User: A tryptophan sits in a loop of this binding site, on an aminopeptidase P family N-terminal domain-containing protein from Lactobacillus. How does a 66-residue minibinder meet it and the surface around it?

The target, possibly one domain of the protein: MKEERKLTWEEHLAALTSYLDEKGIDLAYVAEPVDIAYLTGYSSWTEERVFALLVSRTGQALLLAPAINEGEVKQTSWADRACFYQDGENPWEKAKKRMTAWPKGFWALEARAVTLSHYRAIKEVFPEANLAADISTWLARQRMIKSPAEIEKLQAAGRLADQALDLAFAADLPF

The starting binder: MSEKYRKFRKKLKEEAEKNGVDANDAVAIAIKFIKYYLKRYGKLTKEVKEELREDLANYFYYIKLQ

Predicted starting complex, target first:
Amino acid sequence: MKEERKLTWEEHLAALTSYLDEKGIDLAYVAEPVDIAYLTGYSSWTEERVFALLVSRTGQALLLAPAINEGEVKQTSWADRACFYQDGENPWEKAKKRMTAWPKGFWALEARAVTLSHYRAIKEVFPEANLAADISTWLARQRMIKSPAEIEKLQAAGRLADQALDLAFAADLPF
Amino acid sequence: MSEKYRKFRKKLKEEAEKNGVDANDAVAIAIKFIKYYLKRYGKLTKEVKEELREDLANYFYYIKLQ
Repeated sequence: MKEERKLTWEEHLAALTSYLDEKGIDLAYVAEPVDIAYLTGYSSWTEERVFALLVSRTGQALLLAPAINEGEVKQTSWADRACFYQDGENPWEKAKKRMTAWPKGFWALEARAVTLSHYRAIKEVFPEANLAADISTWLARQRMIKSPAEIEKLQAAGRLADQALDLAFAADLPF
Repeated sequence: MSEKYRKFRKKLKEEAEKNGVDANDAVAIAIKFIKYYLKRYGKLTKEVKEELREDLANYFYYIKLQ
């Protein structure tokens, strides 16, 4: 079989589930917007608000998002697999109510994306969870696998990124 | 408005149009990524800029060009 076929986000998500099961990891907590897009086909740049994907080794998945994202998420395949929270609510407490039967004793986090504040908040809500594994490196490696058709679109995305950054830096904006 | 800014704006608009992307949206997203990376790392070294650029390209690829 040629390696020219573009994989779907469903296939990416299934690969993550299989990897978690193989490694004995109960749950992945994915917090980088590009990795969430890779695994779900949807993402948003929420800046400081919690936006995350929870994936179990048994194939359950939940998109944890601010209520302001509800309209967008409802237009995607994730309409029924999302947990929305209001400002002032604890997002992880709300997610926990949706995870009753999930394996969740041993987690892999995206270590480069999860702040110490969020790590502590997660541990408070899931005090029995071992949060010791990292999923960042594995996800980065998976995103490097591209078909020839994907390479063409990725090159266009690269030109867009370069040109958008060139313009942003030339605009002399306060950051 | 500098000549450099006008040149970059024209170039982005042409590329965005080819790909069915709104140029203003693309630069707004890039600015959000810059702010995030500045907050996360304190400054934009060469290595941080390359990471930022790669993540922005993947965001455009997975979200805007699908």

Model: Every structure and binding outcome here is computed rather than measured. The tryptophan is target Trp45, and Lys32, Phe33 and Tyr36 of the binder's second helix gather around it. The binder's first helix lies along a target helix bearing Leu160, Gln163 and Leu167. Its third reaches both that helix and a region containing target Val34, Arg143 and Lys146. Each variant is compared with the incumbent, the best design so far.

User: What does mutating binder asparagine 58 to lysine do to affinity?

Model: It leaves predicted affinity about the same, so the starting design stays. Both side chains rest against target Val34 from the third helix. Elsewhere, binder Tyr59 gains contact with target Trp45, while binder Arg40 loses its salt bridge to target Glu32.

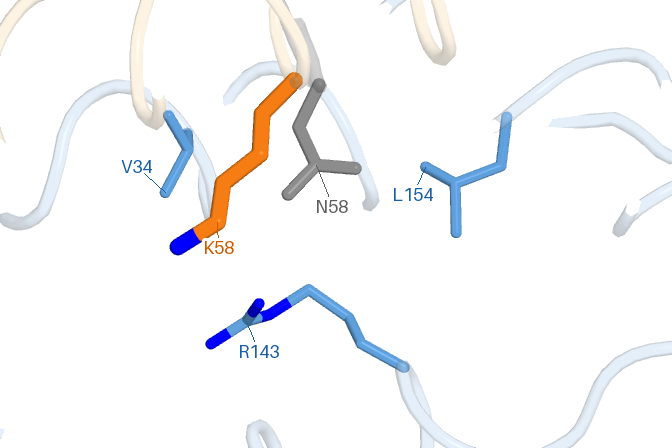
Binder asparagine 58 (gray) to lysine (orange), with target Val34, Arg143 and Leu154 in blue. Throughout, dashed lines are the polar contacts of just the one model drawn; the text counts only contacts that most of the models share.

User: Does binding rise after changing binder tyrosine 59 to lysine?

Model: No, predicted binding falls sharply. This third-helix tyrosine only grazes target Val34, Ser43, Ser44 and Trp45, and lysine keeps just a faint contact with Trp45. Yet the pose shifts: distant binder Tyr5 leaves target Leu167, Ala170 and Ala171 for Leu173. The ring may help seat the binder more than its light contacts suggest.

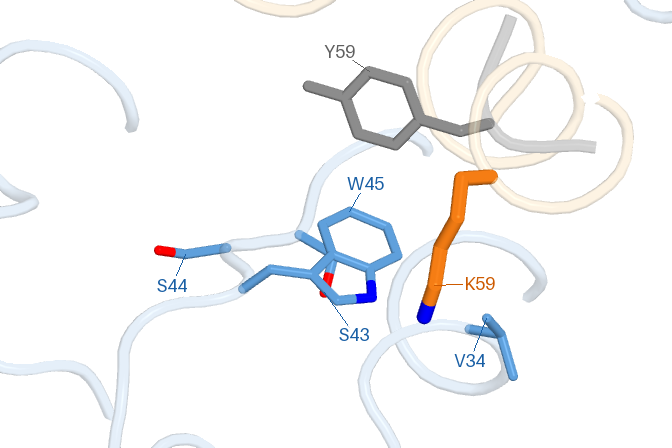
Binder tyrosine 59 to lysine, beside target Val34, Ser43, Ser44 and Trp45.

User: Does binder tyrosine 59 to glutamine reduce affinity?

Model: Yes, modelled affinity drops a long way. Glutamine finds no lasting target contact, and the pose moves again, bringing binder Tyr5 and Phe8 onto target Leu173. Since glutamine is neutral, positive charge alone cannot explain both results. Loss of the aromatic ring is a likelier common cause.

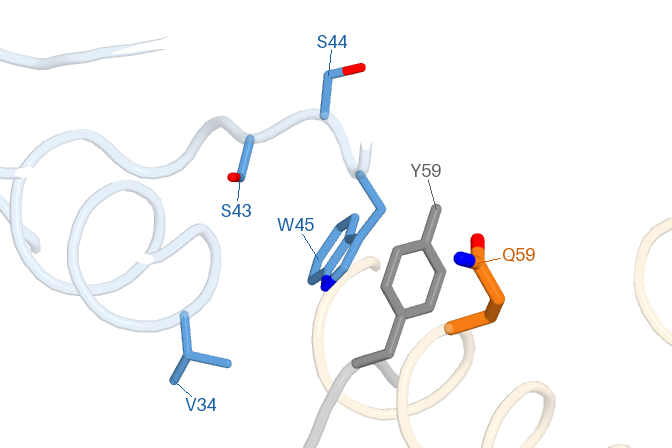
Binder tyrosine 59 to glutamine, with target Val34, Ser43, Ser44 and Trp45.

User: Is binder isoleucine 31 to asparagine a downgrade from the incumbent?

Model: No, it is predicted to be a lateral move, and is not kept. The second-helix isoleucine leans on target Leu173, whereas asparagine merely brushes target Ala168. Binder Lys35 gains a salt bridge to target Glu47, so the hydrophobic contact may be either dispensable or compensated.

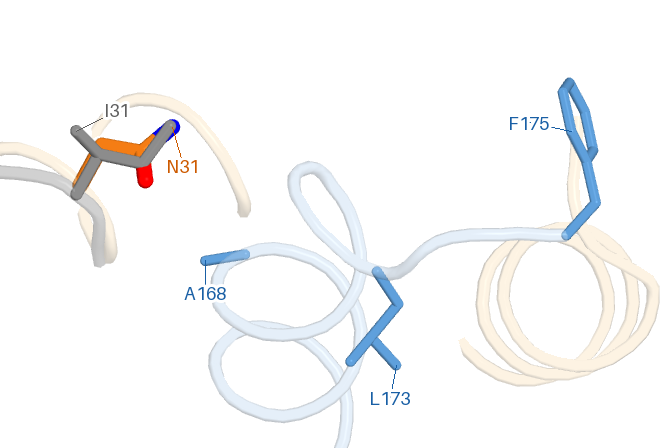
Binder isoleucine 31 to asparagine, near target Ala168, Leu173 and Phe175.

User: What is the expected outcome of binder lysine 39 to arginine?

Model: Probably unchanged binding. The second-helix lysine forms a salt bridge with target Glu48, while arginine keeps the charge but settles on no target partner. That bridge appears to contribute little.

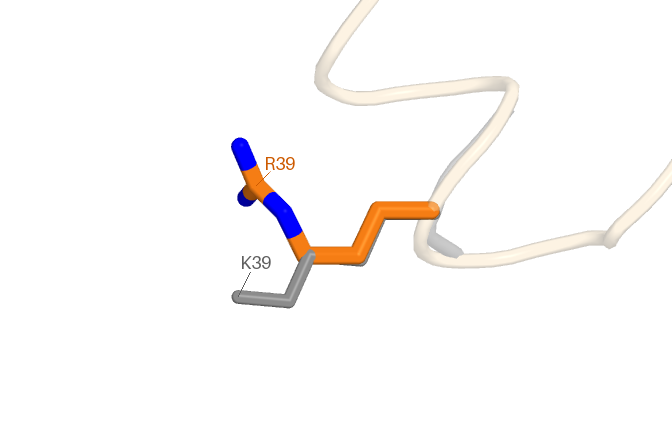
Binder lysine 39 to arginine, with the old binder overlaid on the new pose and no target residue close enough to draw.

User: What does binder tyrosine 59 to arginine do to affinity?

Model: It reduces predicted affinity, though less severely than lysine or glutamine. Of tyrosine's light contacts, only the one with target Trp45 remains, and the pose shifts with binder Tyr5 again leaving target Leu167. Arginine's flat guanidinium group might partly imitate a ring, but tyrosine stays.

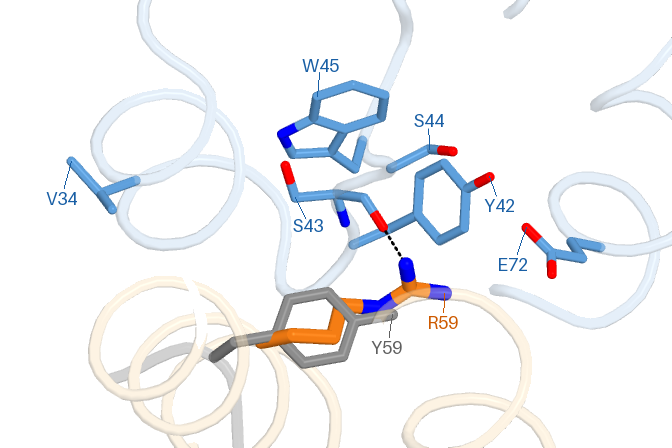
Binder tyrosine 59 to arginine, among target Val34, Tyr42, Ser43, Ser44, Trp45 and Glu72.

User: Does binding rise with binder valine 27 to methionine?

Model: No, computed binding stays flat. Either residue reaches target Leu167 from the second helix, so the longer chain finds no new partner of its own. Binder Ala30 gains contact with target Leu165, while binder Glu51 loses its salt bridge to target Arg112. The starting design is still the incumbent.

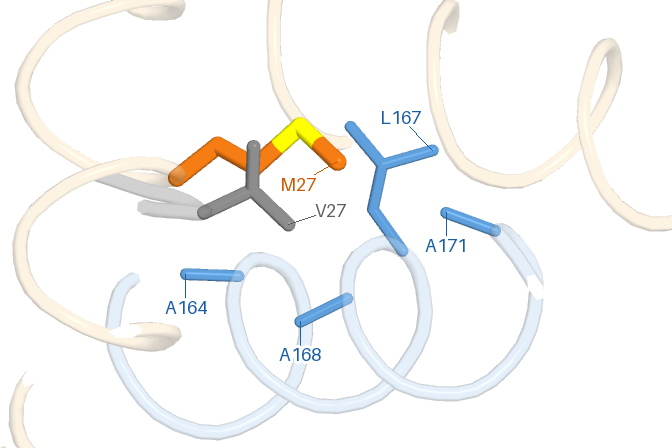
Binder valine 27 to methionine, facing target Ala164, Leu167, Ala168 and Ala171.

User: Does binder leucine 65 to phenylalanine reduce affinity?

Model: No, predicted affinity increases greatly, and this variant becomes the incumbent. In the binder's terminal loop, leucine covers target Ala156, Ala157 and Leu160 and makes a backbone hydrogen bond to target Lys153. Phenylalanine loses that bond but covers the same patch, while binder Val21 and Ala26 close in on target Leu160. The small alanines plausibly leave room for a broad ring.

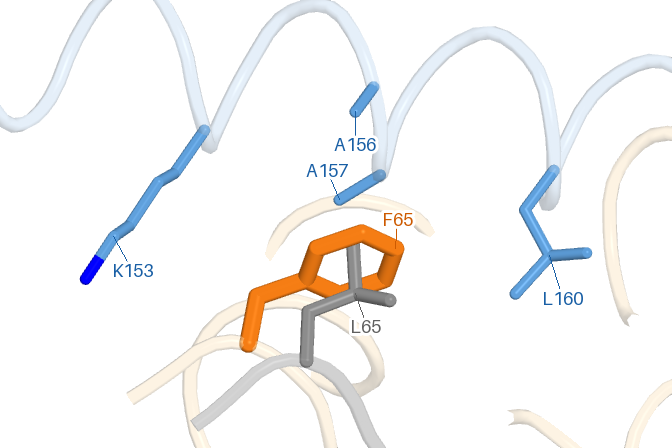
Binder leucine 65 to phenylalanine, against target Lys153, Ala156, Ala157 and Leu160.

User: Should binder phenylalanine 8 to tyrosine count as a downgrade?

Model: No, the prediction is essentially level, and phenylalanine stays. Both rings lie on target Asp166, Leu167 and Ala170 from the first helix, and the added hydroxyl gains no hydrogen bond to the target. Binder Ile31 picks up target Phe175 without evident benefit.

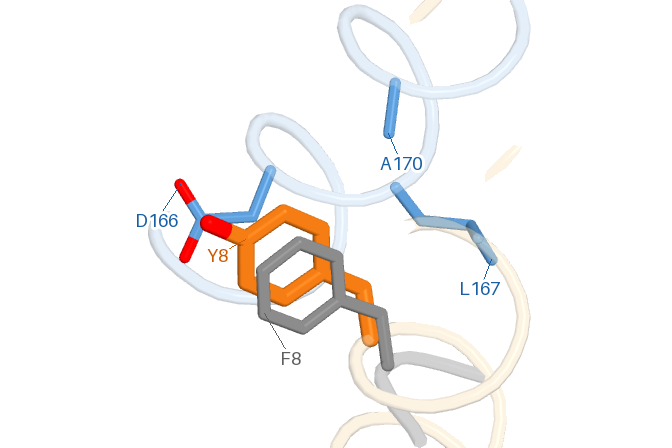
Binder phenylalanine 8 to tyrosine, over target Asp166, Leu167 and Ala170.

User: What should be expected from binder alanine 16 to glutamine?

Model: Binding is expected to diminish. Alanine just skims target Leu160, and glutamine holds no stable contact. Further back along the first helix, binder Phe8 loses target Asp166 and Ala170, and binder Arg9 loses target Leu167. The larger side chain may disturb how this helix settles.

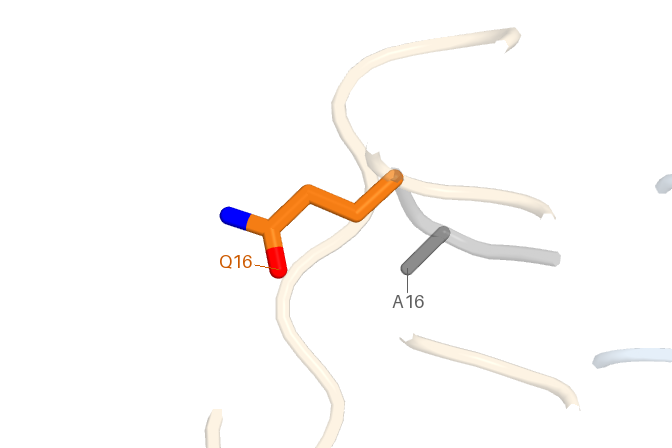
Binder alanine 16 to glutamine, with the old binder superimposed on the new pose and no target residue near enough to show.

User: How does binder asparagine 58 to aspartate affect affinity?

Model: It raises predicted affinity, and joins Phe65 in the new incumbent. Before the mutation, asparagine sits loosely by target Val34, Arg143, Lys146 and Leu154. Aspartate is nearly the same size but negative, and forms salt bridges with Arg143 and Lys146. This pairing seems to outweigh the loss of polar contacts from binder Tyr41 and Glu51 to target Arg112.

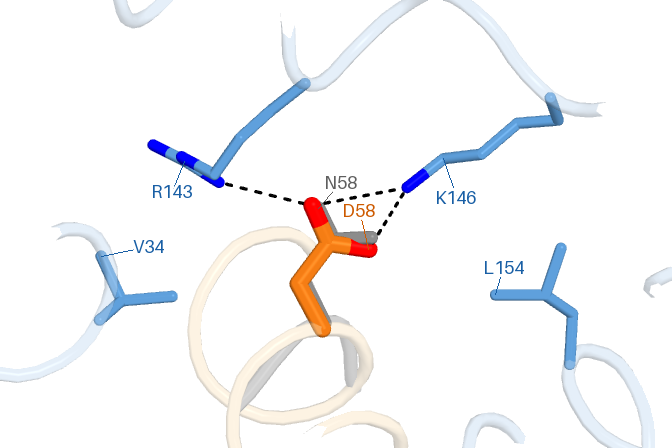
Binder asparagine 58 to aspartate, with target Val34, Arg143, Lys146 and Leu154.

User: Does binding rise after binder phenylalanine 33 to leucine?

Model: No, it falls steeply in the prediction. Leucine still touches target Trp45, as phenylalanine does, but neighbouring binder Lys32 loses that tryptophan. Binder Ala26 and Ala30 also part from target Leu160 and Leu165, respectively. A flat aromatic side chain may position the second helix in a way that a branched one cannot.

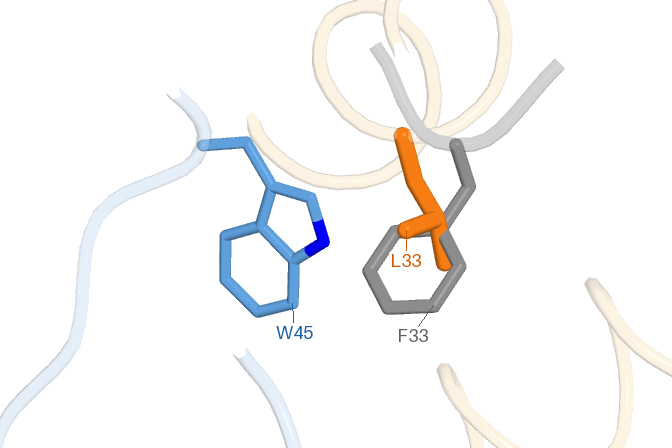
Binder phenylalanine 33 to leucine, next to target Trp45.

User: Does changing binder phenylalanine 65 back to leucine reduce affinity?

Model: No, modelled affinity seems steady, and the incumbent keeps phenylalanine. Leucine retains target Ala156 and Ala157 and restores the backbone hydrogen bond to target Lys153, but loses target Leu160. The contacts do not explain why reversing a large gain costs so little. Binder Asp58 is now present, so the ring's value may depend on the surrounding sequence.

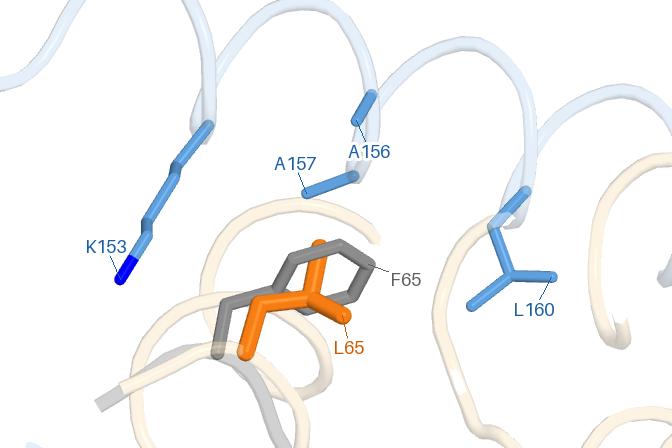
Binder phenylalanine 65 to leucine, by target Lys153, Ala156, Ala157 and Leu160.

User: Is the variant with binder leucine 12 to methionine a downgrade?

Model: Yes, a predicted downgrade. Both side chains meet target Gln163, Ala164 and Leu167, but elsewhere on the first helix, binder Tyr5 and Phe8 lose target Ala170, and Tyr5 also loses target Ala171. Branched leucine may brace the helix better than flexible methionine.

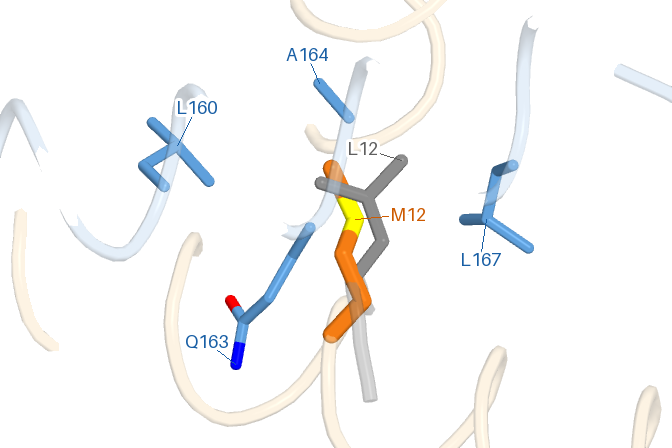
Binder leucine 12 to methionine, alongside target Leu160, Gln163, Ala164 and Leu167.

User: What is the expected result of binder lysine 32 to arginine?

Model: Probably no change in binding, so lysine stays. Each offers a long, positive side chain that lies against target Trp45, which may make them interchangeable here. Binder Glu51 regains its salt bridge to target Arg112 with no clear benefit.

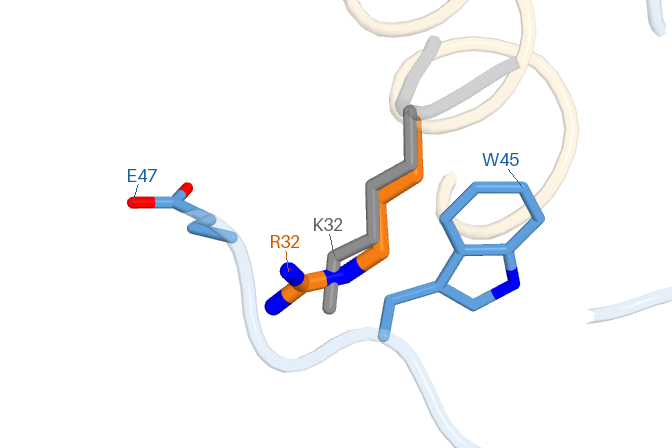
Binder lysine 32 to arginine, near target Trp45 and Glu47.

User: With Asp58 now in the binder, what does phenylalanine 8 to tyrosine do to affinity?

Model: It again leaves computed affinity alone, and is not carried forward. Contacts with target Asp166, Leu167 and Ala170 persist. In both backgrounds, this patch seems to accept either ring.

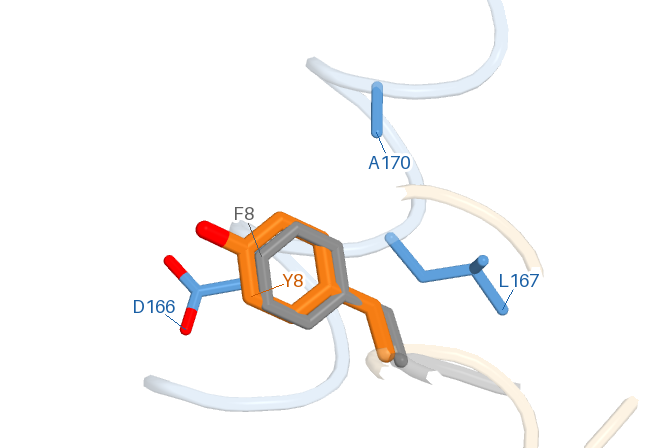
Binder phenylalanine 8 to tyrosine, with target Asp166, Leu167 and Ala170.

User: Does binding rise with binder aspartate 58 to glutamine?

Model: No, predicted binding falls a great deal. The salt bridges to target Arg143 and Lys146 give way to a hydrogen bond with Arg143, and binder Gln66 loses its hydrogen bond to target Lys6. Together with the asparagine and lysine results, this suggests that the position rewards negative charge more than polarity alone. Glutamine's extra length may also hurt.

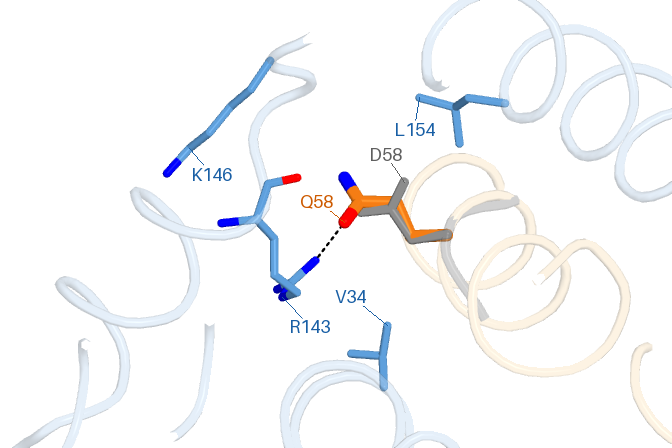
Binder aspartate 58 to glutamine, beside target Val34, Arg143, Lys146 and Leu154.

User: Does binder tyrosine 61 to aspartate reduce affinity?

Model: Yes, modelled affinity decreases greatly. This third-helix tyrosine hydrogen-bonds to target Glu150 and lies across it, Lys153 and Leu154. Aspartate trades all that for a salt bridge and a backbone hydrogen bond to target Lys6, while binder Arg9 and Leu12 lose target Leu167. The new charge pair apparently cannot replace the ring's broad contact.

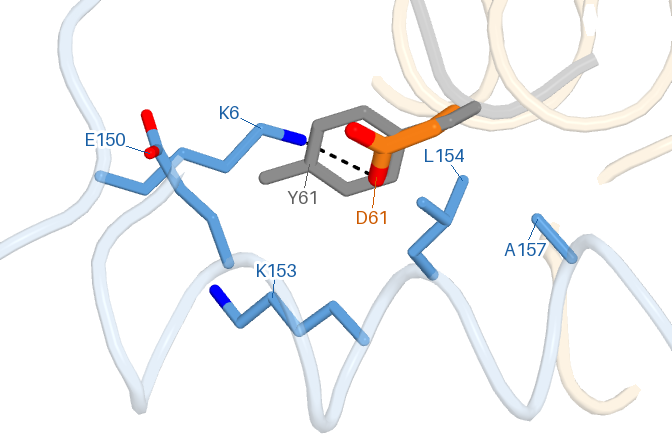
Binder tyrosine 61 to aspartate, among target Lys6, Glu150, Lys153, Leu154 and Ala157.

User: Which design is best overall?

Model: The one carrying leucine 65 to phenylalanine and asparagine 58 to aspartate. It is predicted to bind far better than the start, and its interface is modelled with confidence.

Its sequence: MSEKYRKFRKKLKEEAEKNGVDANDAVAIAIKFIKYYLKRYGKLTKEVKEELREDLADYFYYIKFQ

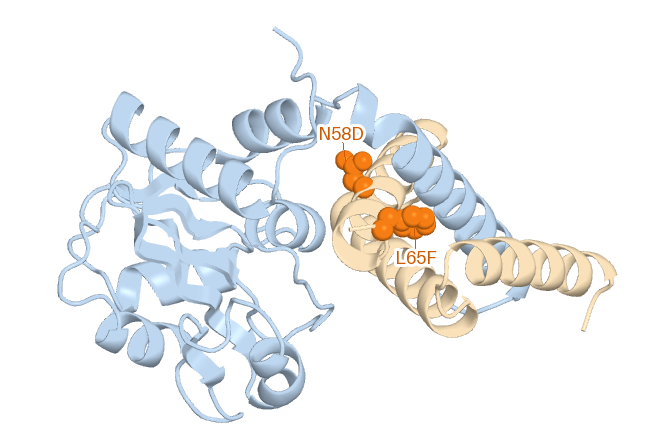
The whole final complex, with the target pale blue, the binder pale orange and the side chains that differ from the start as orange spheres.

User: What does this target want from a binder?

Model: The predictions favor aspartate at binder position 58, facing target Arg143 and Lys146, and aromatic rings at several positions. Binder Phe33 meets target Trp45, and binder Tyr61 spans target Glu150, Lys153 and Leu154. Binder Tyr59, lightly engaged at first, nestles against target Pro33, Val34, Ser43 and Trp45 in the final model and hydrogen-bonds to the tryptophan. Binder position 65 suits a hydrophobic side chain over target Ala156 and Ala157: phenylalanine is favored, though leucine does about as well once binder Asp58 is present.

On the binder's first helix, the predictions favor leucine at 12 over methionine and alanine at 16 over glutamine, with phenylalanine or tyrosine at 8. Binder positions 27, 31, 32 and 39 each tolerate the mutation tried. The predictions argue most strongly against glutamine at 58 and against giving up the rings at 33, 59 or 61, even for another hydrophobic residue or a new salt bridge.